# Fitting a nanobody to a molybdopterin synthase sulfur carrier

How can a binder cover nonpolar side chains while also satisfying the charges next to them? Burying a hydrophobic patch is generally favorable, but taking water away from a charged group is costly unless it finds a partner. This site on the sulfur carrier subunit of Synechococcus molybdopterin synthase poses both tasks, with arginines and a glutamate on a strand, a proline in the following loop, and alanine and leucines on a nearby helix.

Target sequence: MTTATVRVLLFGRLREEHGWRERRVELPRPATTAAQLQEALGIHCPGLRWAVNQDFAPPDHLLQPDDELAFLPPITGG

Starting nanobody: QVQLVESGGGLVQAGGSLKVSCAASGRDFLFLAMAWFRQAPGKEREFVSGIRVRGNTKYADSVKGRFTISRDNTKNTVSLQMDSLKPEDTAVYYCAAILFVDDDGTDEKGYEYWGQGTQVTVSS

Backbone model:
Amino acid sequence: MTTATVRVLLFGRLREEHGWRERRVELPRPATTAAQLQEALGIHCPGLRWAVNQDFAPPDHLLQPDDELAFLPPITGG
Amino acid sequence: QVQLVESGGGLVQAGGSLKVSCAASGRDFLFLAMAWFRQAPGKEREFVSGIRVRGNTKYADSVKGRFTISRDNTKNTVSLQMDSLKPEDTAVYYCAAILFVDDDGTDEKGYEYWGQGTQVTVSS
């Protein structure tokens, strides 16, 4: 039985709002999108951008085991 | 936000069986690792059983072979079937959930969401 997990990274104000910087999440199935994981984590931020393995990605990007998913808020004076 | 509600507790004779259930609502249940903890009067809360997102299970040594954890992703529930019950199993049983994988899943401090608990009493 294969365990499929991704690393989730928070940047900027998201770190303070959620209280963590990096966590690991198990994917429920192969067709899990970045947006689905975002909703499950309760991350809501206007102007949010996503990066998968250090490349910007759309919210419907399909996550793979061992992917690094970063949530990048817009830069606002800080 | 995840809301967890336990049910199914009650009084049972030693050697008997009981099934407790936990209904989850709010965030997507499919991403939740789930566990049961229990707390007897005057004791610390202890890990009983856990089930991961893809179904892998873990049990405390004291309940192995007697308890079975399962999840039903269509009903958003996790259940604990308790067989061969002993008076020592008497406790409030708590359902717990978290979105993140930790190293062993047996530490209560790793769980973010908790139910209100359901009382299980095993009479001799």

All structures and outcomes here come from computation, and none has been checked by experiment. Numbering runs sequentially along each chain, without an antibody scheme. Target residues are labelled as such, and all others belong to the nanobody. Each variant is compared with the parent, the best design so far, and its mutations carry forward only if it becomes the new parent.

## The three binding loops

What happens with F100E, which replaces a CDR3 ring lying against target W20, R23, V25 and L41?

Prediction: Binding is expected to be weaker, and the variant has no reliable placement on the target. Lost nonpolar contact may be the cost in this parent, although that need not hold with different neighbors.

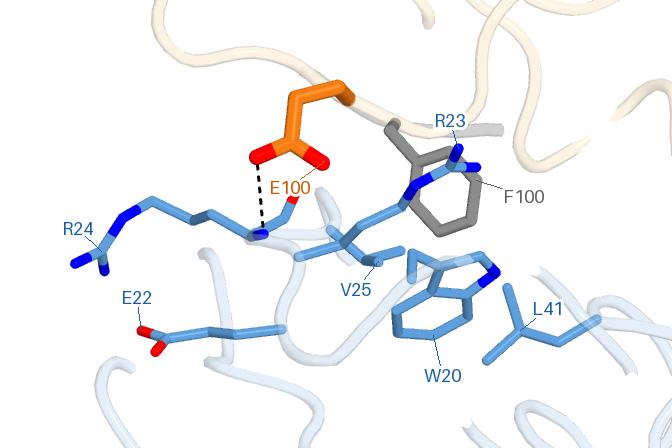
F100E beside target W20, R23, V25 and L41, with the old side chain gray, the new one orange and target residues blue. These views use one predicted model apiece and draw its polar contacts as dashes; the discussion ignores those that don't recur across predictions.

F31 in CDR1 touches target P28, T32, Q36, L37 and A40, while R52 in CDR2 forms a salt bridge with target E26. How do F31L and R52A fare together with F100Y?

Prediction: The combination weakens predicted binding. No trustworthy complex emerges, and the smaller hydrophobe, missing charge and added hydroxyl cannot be judged separately.

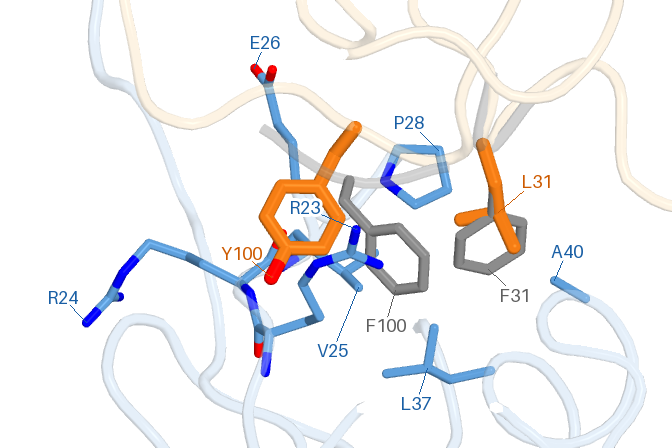
F31L and F100Y laid onto the parent's pose, near target R23, V25, P28 and A40.

V53 in CDR2 rests against target E26 and P28. What does one more carbon, through V53I, do?

Prediction: Modelled binding is weaker, with the nanobody's position uncertain. The space here may be too tight for a longer side chain.

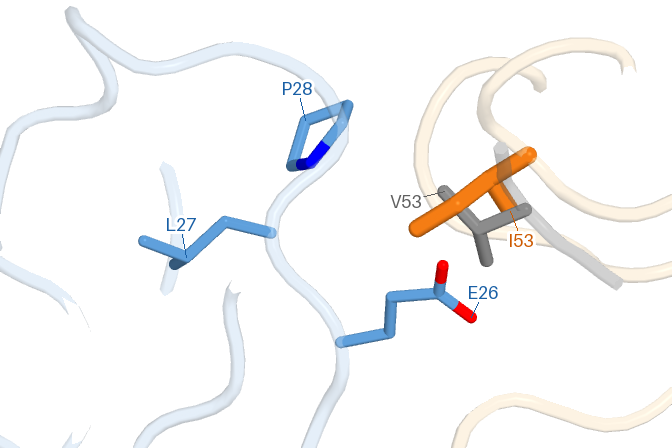
V53I beside target E26, L27 and P28.

L30 in CDR1 touches target P28. What follows from L30T?

Prediction: Computed binding is stronger, and this variant becomes the parent. T30 keeps the proline contact and adds a hydrogen bond to target R29. Threonine, with both a methyl and a hydroxyl, probably suits this border between nonpolar and charged surface.

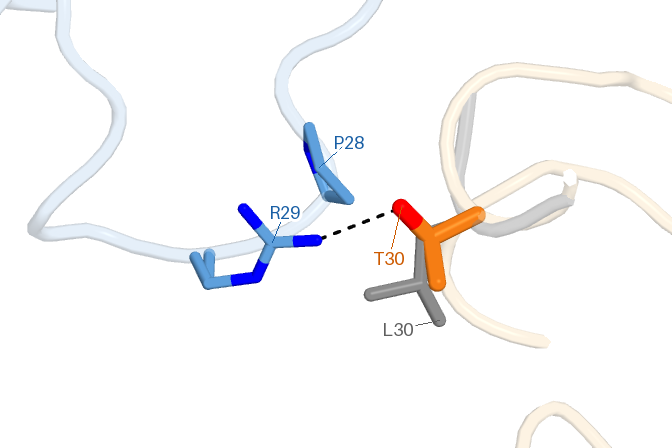
L30T beside target P28 and R29.

How does F100M change matters where the ring meets target W20, R23, V25 and L41?

Prediction: Methionine gives weaker predicted binding and no dependable pose. A flexible chain may be a poor stand-in for a flat ring, even though both are hydrophobic.

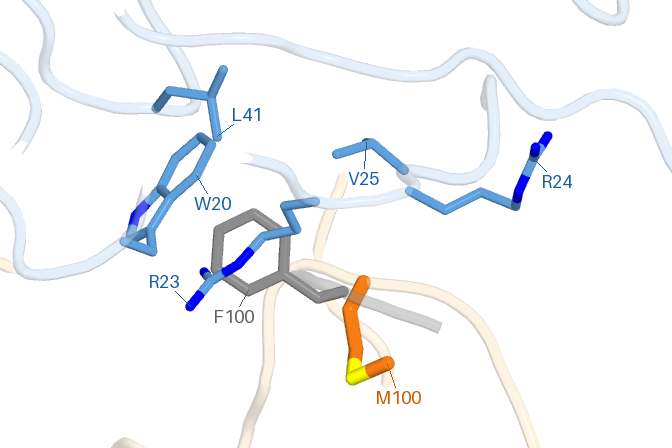
F100M among target W20, R23, V25 and L41.

T30 bonds to target R29, F31 spans the target's loop and helix, and L99 in CDR3 touches target A40 and L41. What comes of T30R, F31G and L99R?

Prediction: Expected binding is weaker, and the contacts cannot be assigned with confidence. Removing the ring, bringing positive charge near target R29 or placing it against the helix could each contribute.

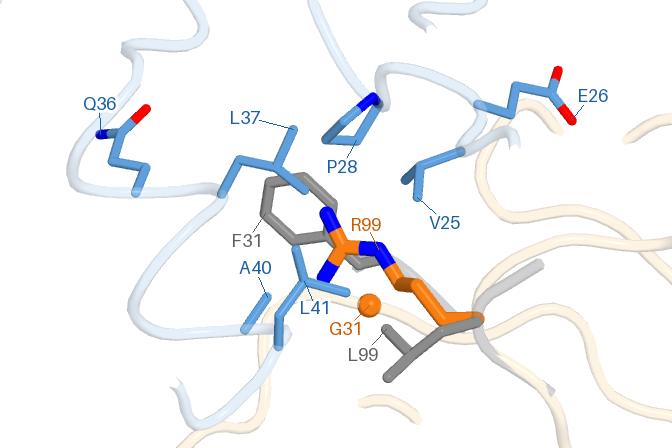
F31G and L99R laid onto the parent's pose, near target P28, L37, A40 and L41.

## CDR2 at the end of the target strand

R54 lies against target E26 and hydrogen-bonds to the backbone of target L27. What is the effect of R54S?

Prediction: Modelled binding is about the same, so the parent stays. S54 only grazes target E26, but the backbone of V53 gains a hydrogen bond to that glutamate, perhaps offsetting the loss.

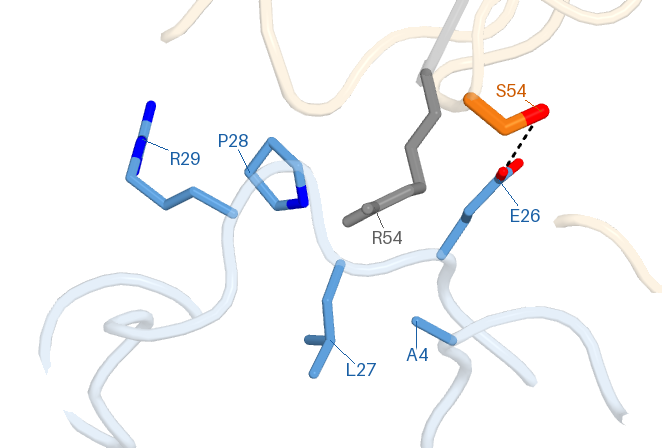
R54S near target E26, L27 and P28.

What if the same arginine becomes nonpolar, with R54L?

Prediction: There is little change in predicted binding, and R54 is retained. L54 settles against target P28 instead. With three quite different side chains faring alike, the arginine's charge appears dispensable.

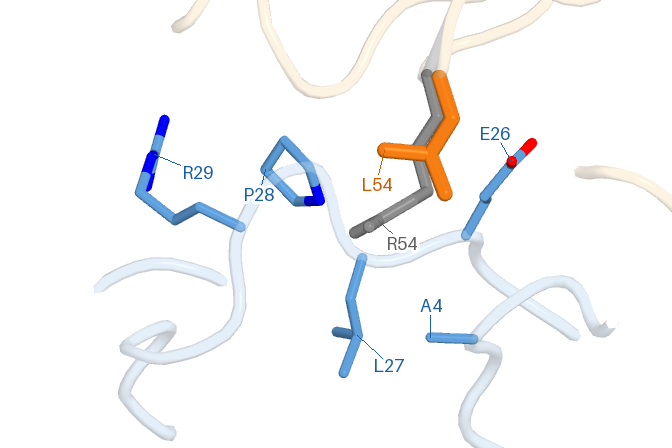
R54L near target E26, L27 and P28.

Next door, how does V53L compare with the valine against target E26 and P28?

Prediction: Leucine makes computed binding weaker. It touches the same residues, but R54 no longer rests on target E26, nor L99 on target A40. Taken with V53I, this suggests that extra bulk disturbs how the nanobody sits.

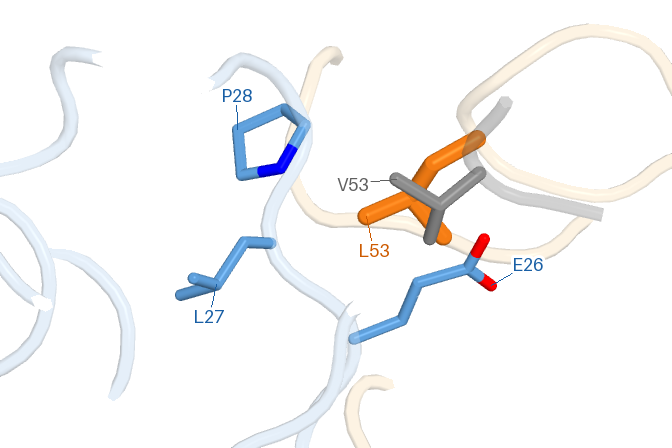
V53L beside target E26, L27 and P28.

## CDR3, the strand and the flanking contacts

D102 in CDR3 forms a salt bridge with target R23, while F31 and F100 cover patches around target P28 and V25, respectively. What do F31L, F100L and D102A do together?

Prediction: Binding is predicted to be much weaker. No convincing pose is found. Two rings and a charge disappear at once, so the cause cannot be narrowed down.

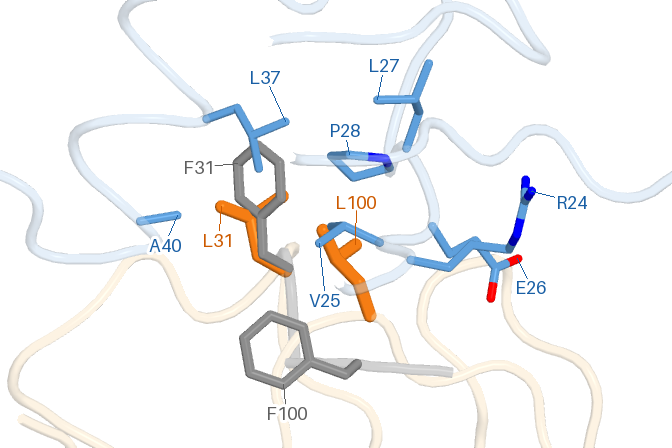
F31L and F100L laid onto the parent's pose, near target V25, P28, L37 and A40.

T30 and V53 both touch target P28, and F100 lies over the target strand. What if the aromatic rings are redistributed by T30Y, V53Y and F100S?

Prediction: Far weaker modelled binding results, without a settled placement. Crowding at position 53 would fit the earlier variants, but either other mutation may share the blame.

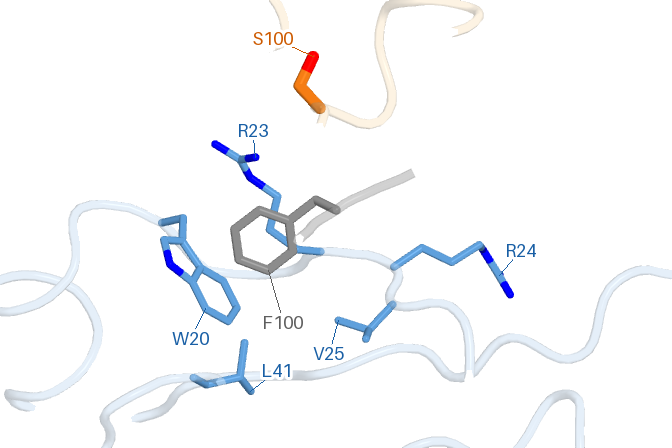
F100S laid onto the parent's pose, near target W20, R23, V25 and L41.

R52 pairs with target E26, and both F100 and D102 contact target R23. How do R52Q, F100L and D102E fare?

Prediction: Computed binding is much weaker, and the geometry is unresolved. A lost charge, a lost ring and a lengthened acid are all possible causes.

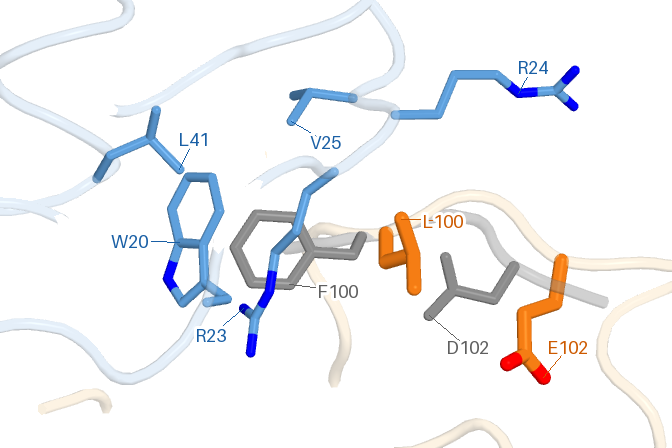
F100L and D102E near target W20, R23, R24 and V25.

R54 contacts target E26 and L27, L99 meets target A40 and L41, and F100 covers target W20, R23, V25 and L41. What happens with R54S, L99T and F100E?

Prediction: Together they give stronger predicted binding, and all three enter the parent. S54 hydrogen-bonds to target E26 and touches target T3. T99 keeps contact with target L41 and hydrogen-bonds to target R23. That arginine also gains salt bridges from E100 and E112 while losing the one from D102, and D28 pairs with target R29.

In earlier parents, F100E alone is unfavorable and R54S alone is neutral. The glutamate may pay off only within a wider polar network around target R23, though no single mutation can take the credit.

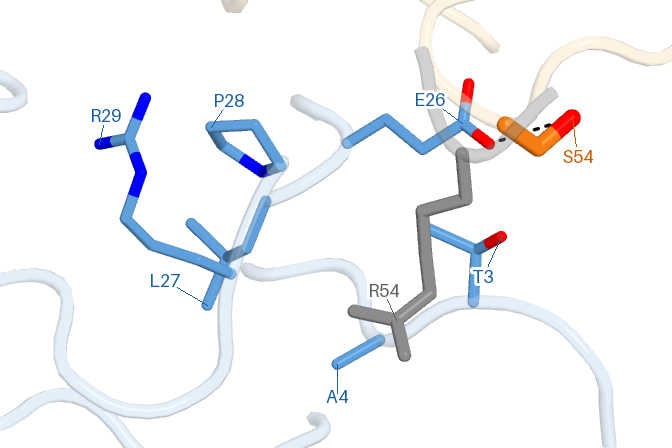
R54S near target T3, E26, L27 and P28.

V101 makes a backbone-to-backbone hydrogen bond with target R24 and lies along target R24, V25 and E26. What does V101Y do in this parent?

Prediction: Expected binding becomes much weaker. The complex is too uncertain to show why, although the loop may struggle to seat a large ring in this particular sequence.

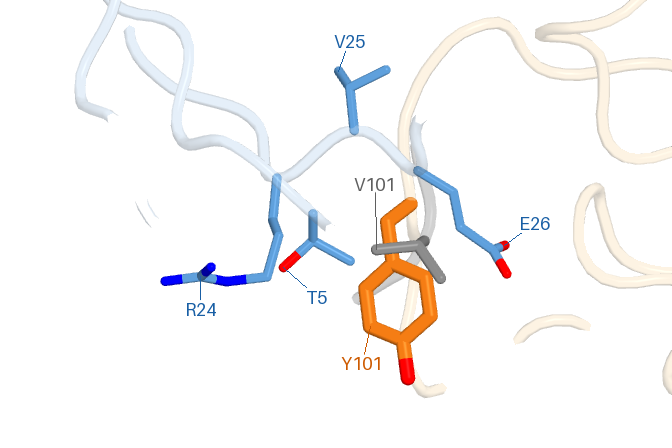
V101Y laid onto the parent's pose, near target T5, R24, V25 and E26.

I98 in CDR3 makes only glancing contact with target R23. What is the effect of I98T?

Prediction: Modelled binding is stronger, and T98 joins the parent. It has no persistent contact with the target, so direct interactions do not explain the gain. An effect on the shape of CDR3 is one possibility.

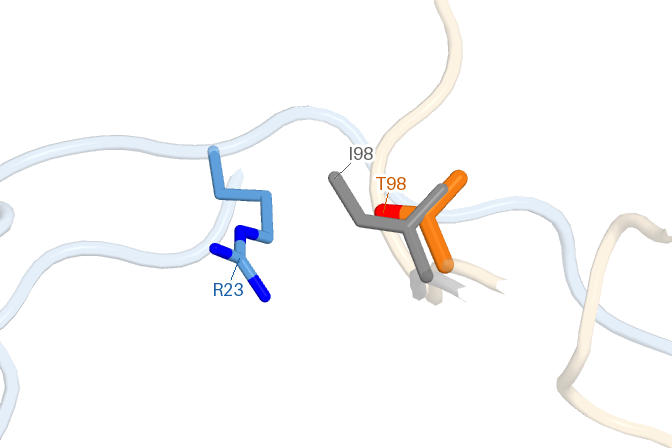
I98T with target R23.

T99 bonds to target R23 and touches target L41, T106 has no lasting target contact, and E112 pairs with target R23. What follows from T99L, T106S and E112D?

Prediction: This set leaves predicted binding far weaker. L99 touches target A40 and L41 but loses the hydrogen bond, D112 keeps the salt bridge, and S106 remains uninvolved. The missing hydroxyl at position 99 is a plausible cause, but it is not tested alone.

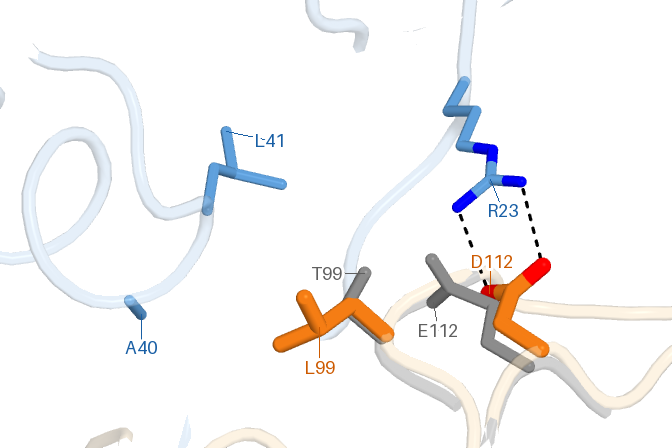
T99L and E112D near target R23, A40 and L41.

## The helix side and the strand side

In CDR1, R27 lies along target A40, L41 and G42 and bonds to the leucine's backbone. T30 contacts target P28 and R29, and F31 reaches target P28, T32, Q36, L37 and A40. How do R27G, T30I and F31Y fare?

Prediction: Computed binding is much weaker. G27 loses hold of the target, I30 keeps only the proline contact, and Y31 misses target T32 and Q36. D28 also trades its salt bridge with target R29 for contact with target A40. The lost polar links probably matter, but the mutations' shares are unknown.

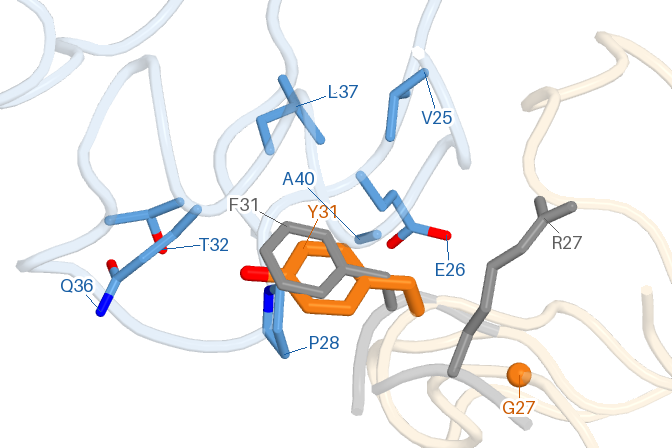
R27G and F31Y near target P28, T32, Q36, L37 and A40.

V101 still lies along target R24, V25 and E26, bonded to the arginine's backbone. What does V101Y do with T98 in the parent?

Prediction: Here predicted binding is stronger, and Y101 is kept. It preserves the backbone hydrogen bond and spreads over target T3, T5, R24 and E26, while D103 gains a salt bridge with target R24. Only I98T separates the two parents given this mutation, so threonine may let CDR3 accommodate the ring, though the contacts do not show how.

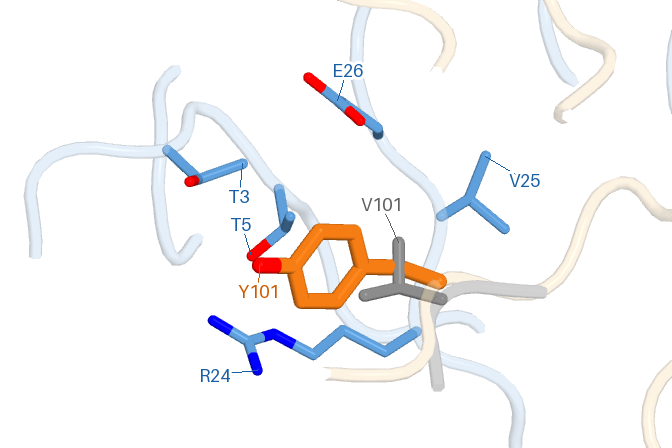
V101Y near target T3, T5, R24 and E26.

## The whole interface

The best design carries L30T, R54S, I98T, L99T, F100E and V101Y. Its predicted binding is far stronger than that of the starting nanobody, and its interface is modelled with confidence.

Final sequence: QVQLVESGGGLVQAGGSLKVSCAASGRDFTFLAMAWFRQAPGKEREFVSGIRVSGNTKYADSVKGRFTISRDNTKNTVSLQMDSLKPEDTAVYYCAATTEYDDDGTDEKGYEYWGQGTQVTVSS

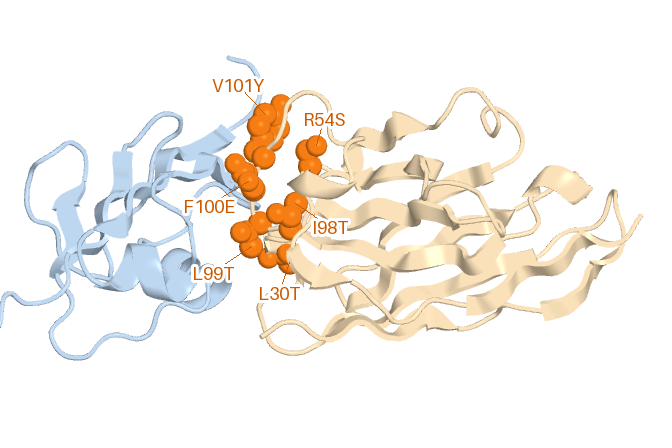
The final complex, with the target pale blue, the nanobody pale orange and side chains that differ from the start as orange spheres.

At the target's loop and helix, the predictions favor a nonpolar center with polar edges. F31 covers target P28, T32, L37 and A40, and R27 bonds to the backbone of target L41, although neither is varied alone. A small hydroxyl-bearing residue at position 30 joins D28 in engaging target R29.

In CDR2, they favor a compact valine at position 53, against target E26 and P28. Position 54 is more tolerant, and serine is enough.

Along the strand, they favor polar and acidic partners for the arginines. T99 hydrogen-bonds to target R23, E100 rests against it and E112 forms a salt bridge with it, while D103 pairs with target R24. Position 101 supplies a backbone hydrogen bond, and tyrosine there is favored with T98 but not with I98.

The predictions argue against enlarging position 53, stripping CDR1 of its polar contacts or replacing F100 without regard to its neighbors. In CDR3, they favor choosing side chains in combination, because the same mutation can have opposite effects in different parents.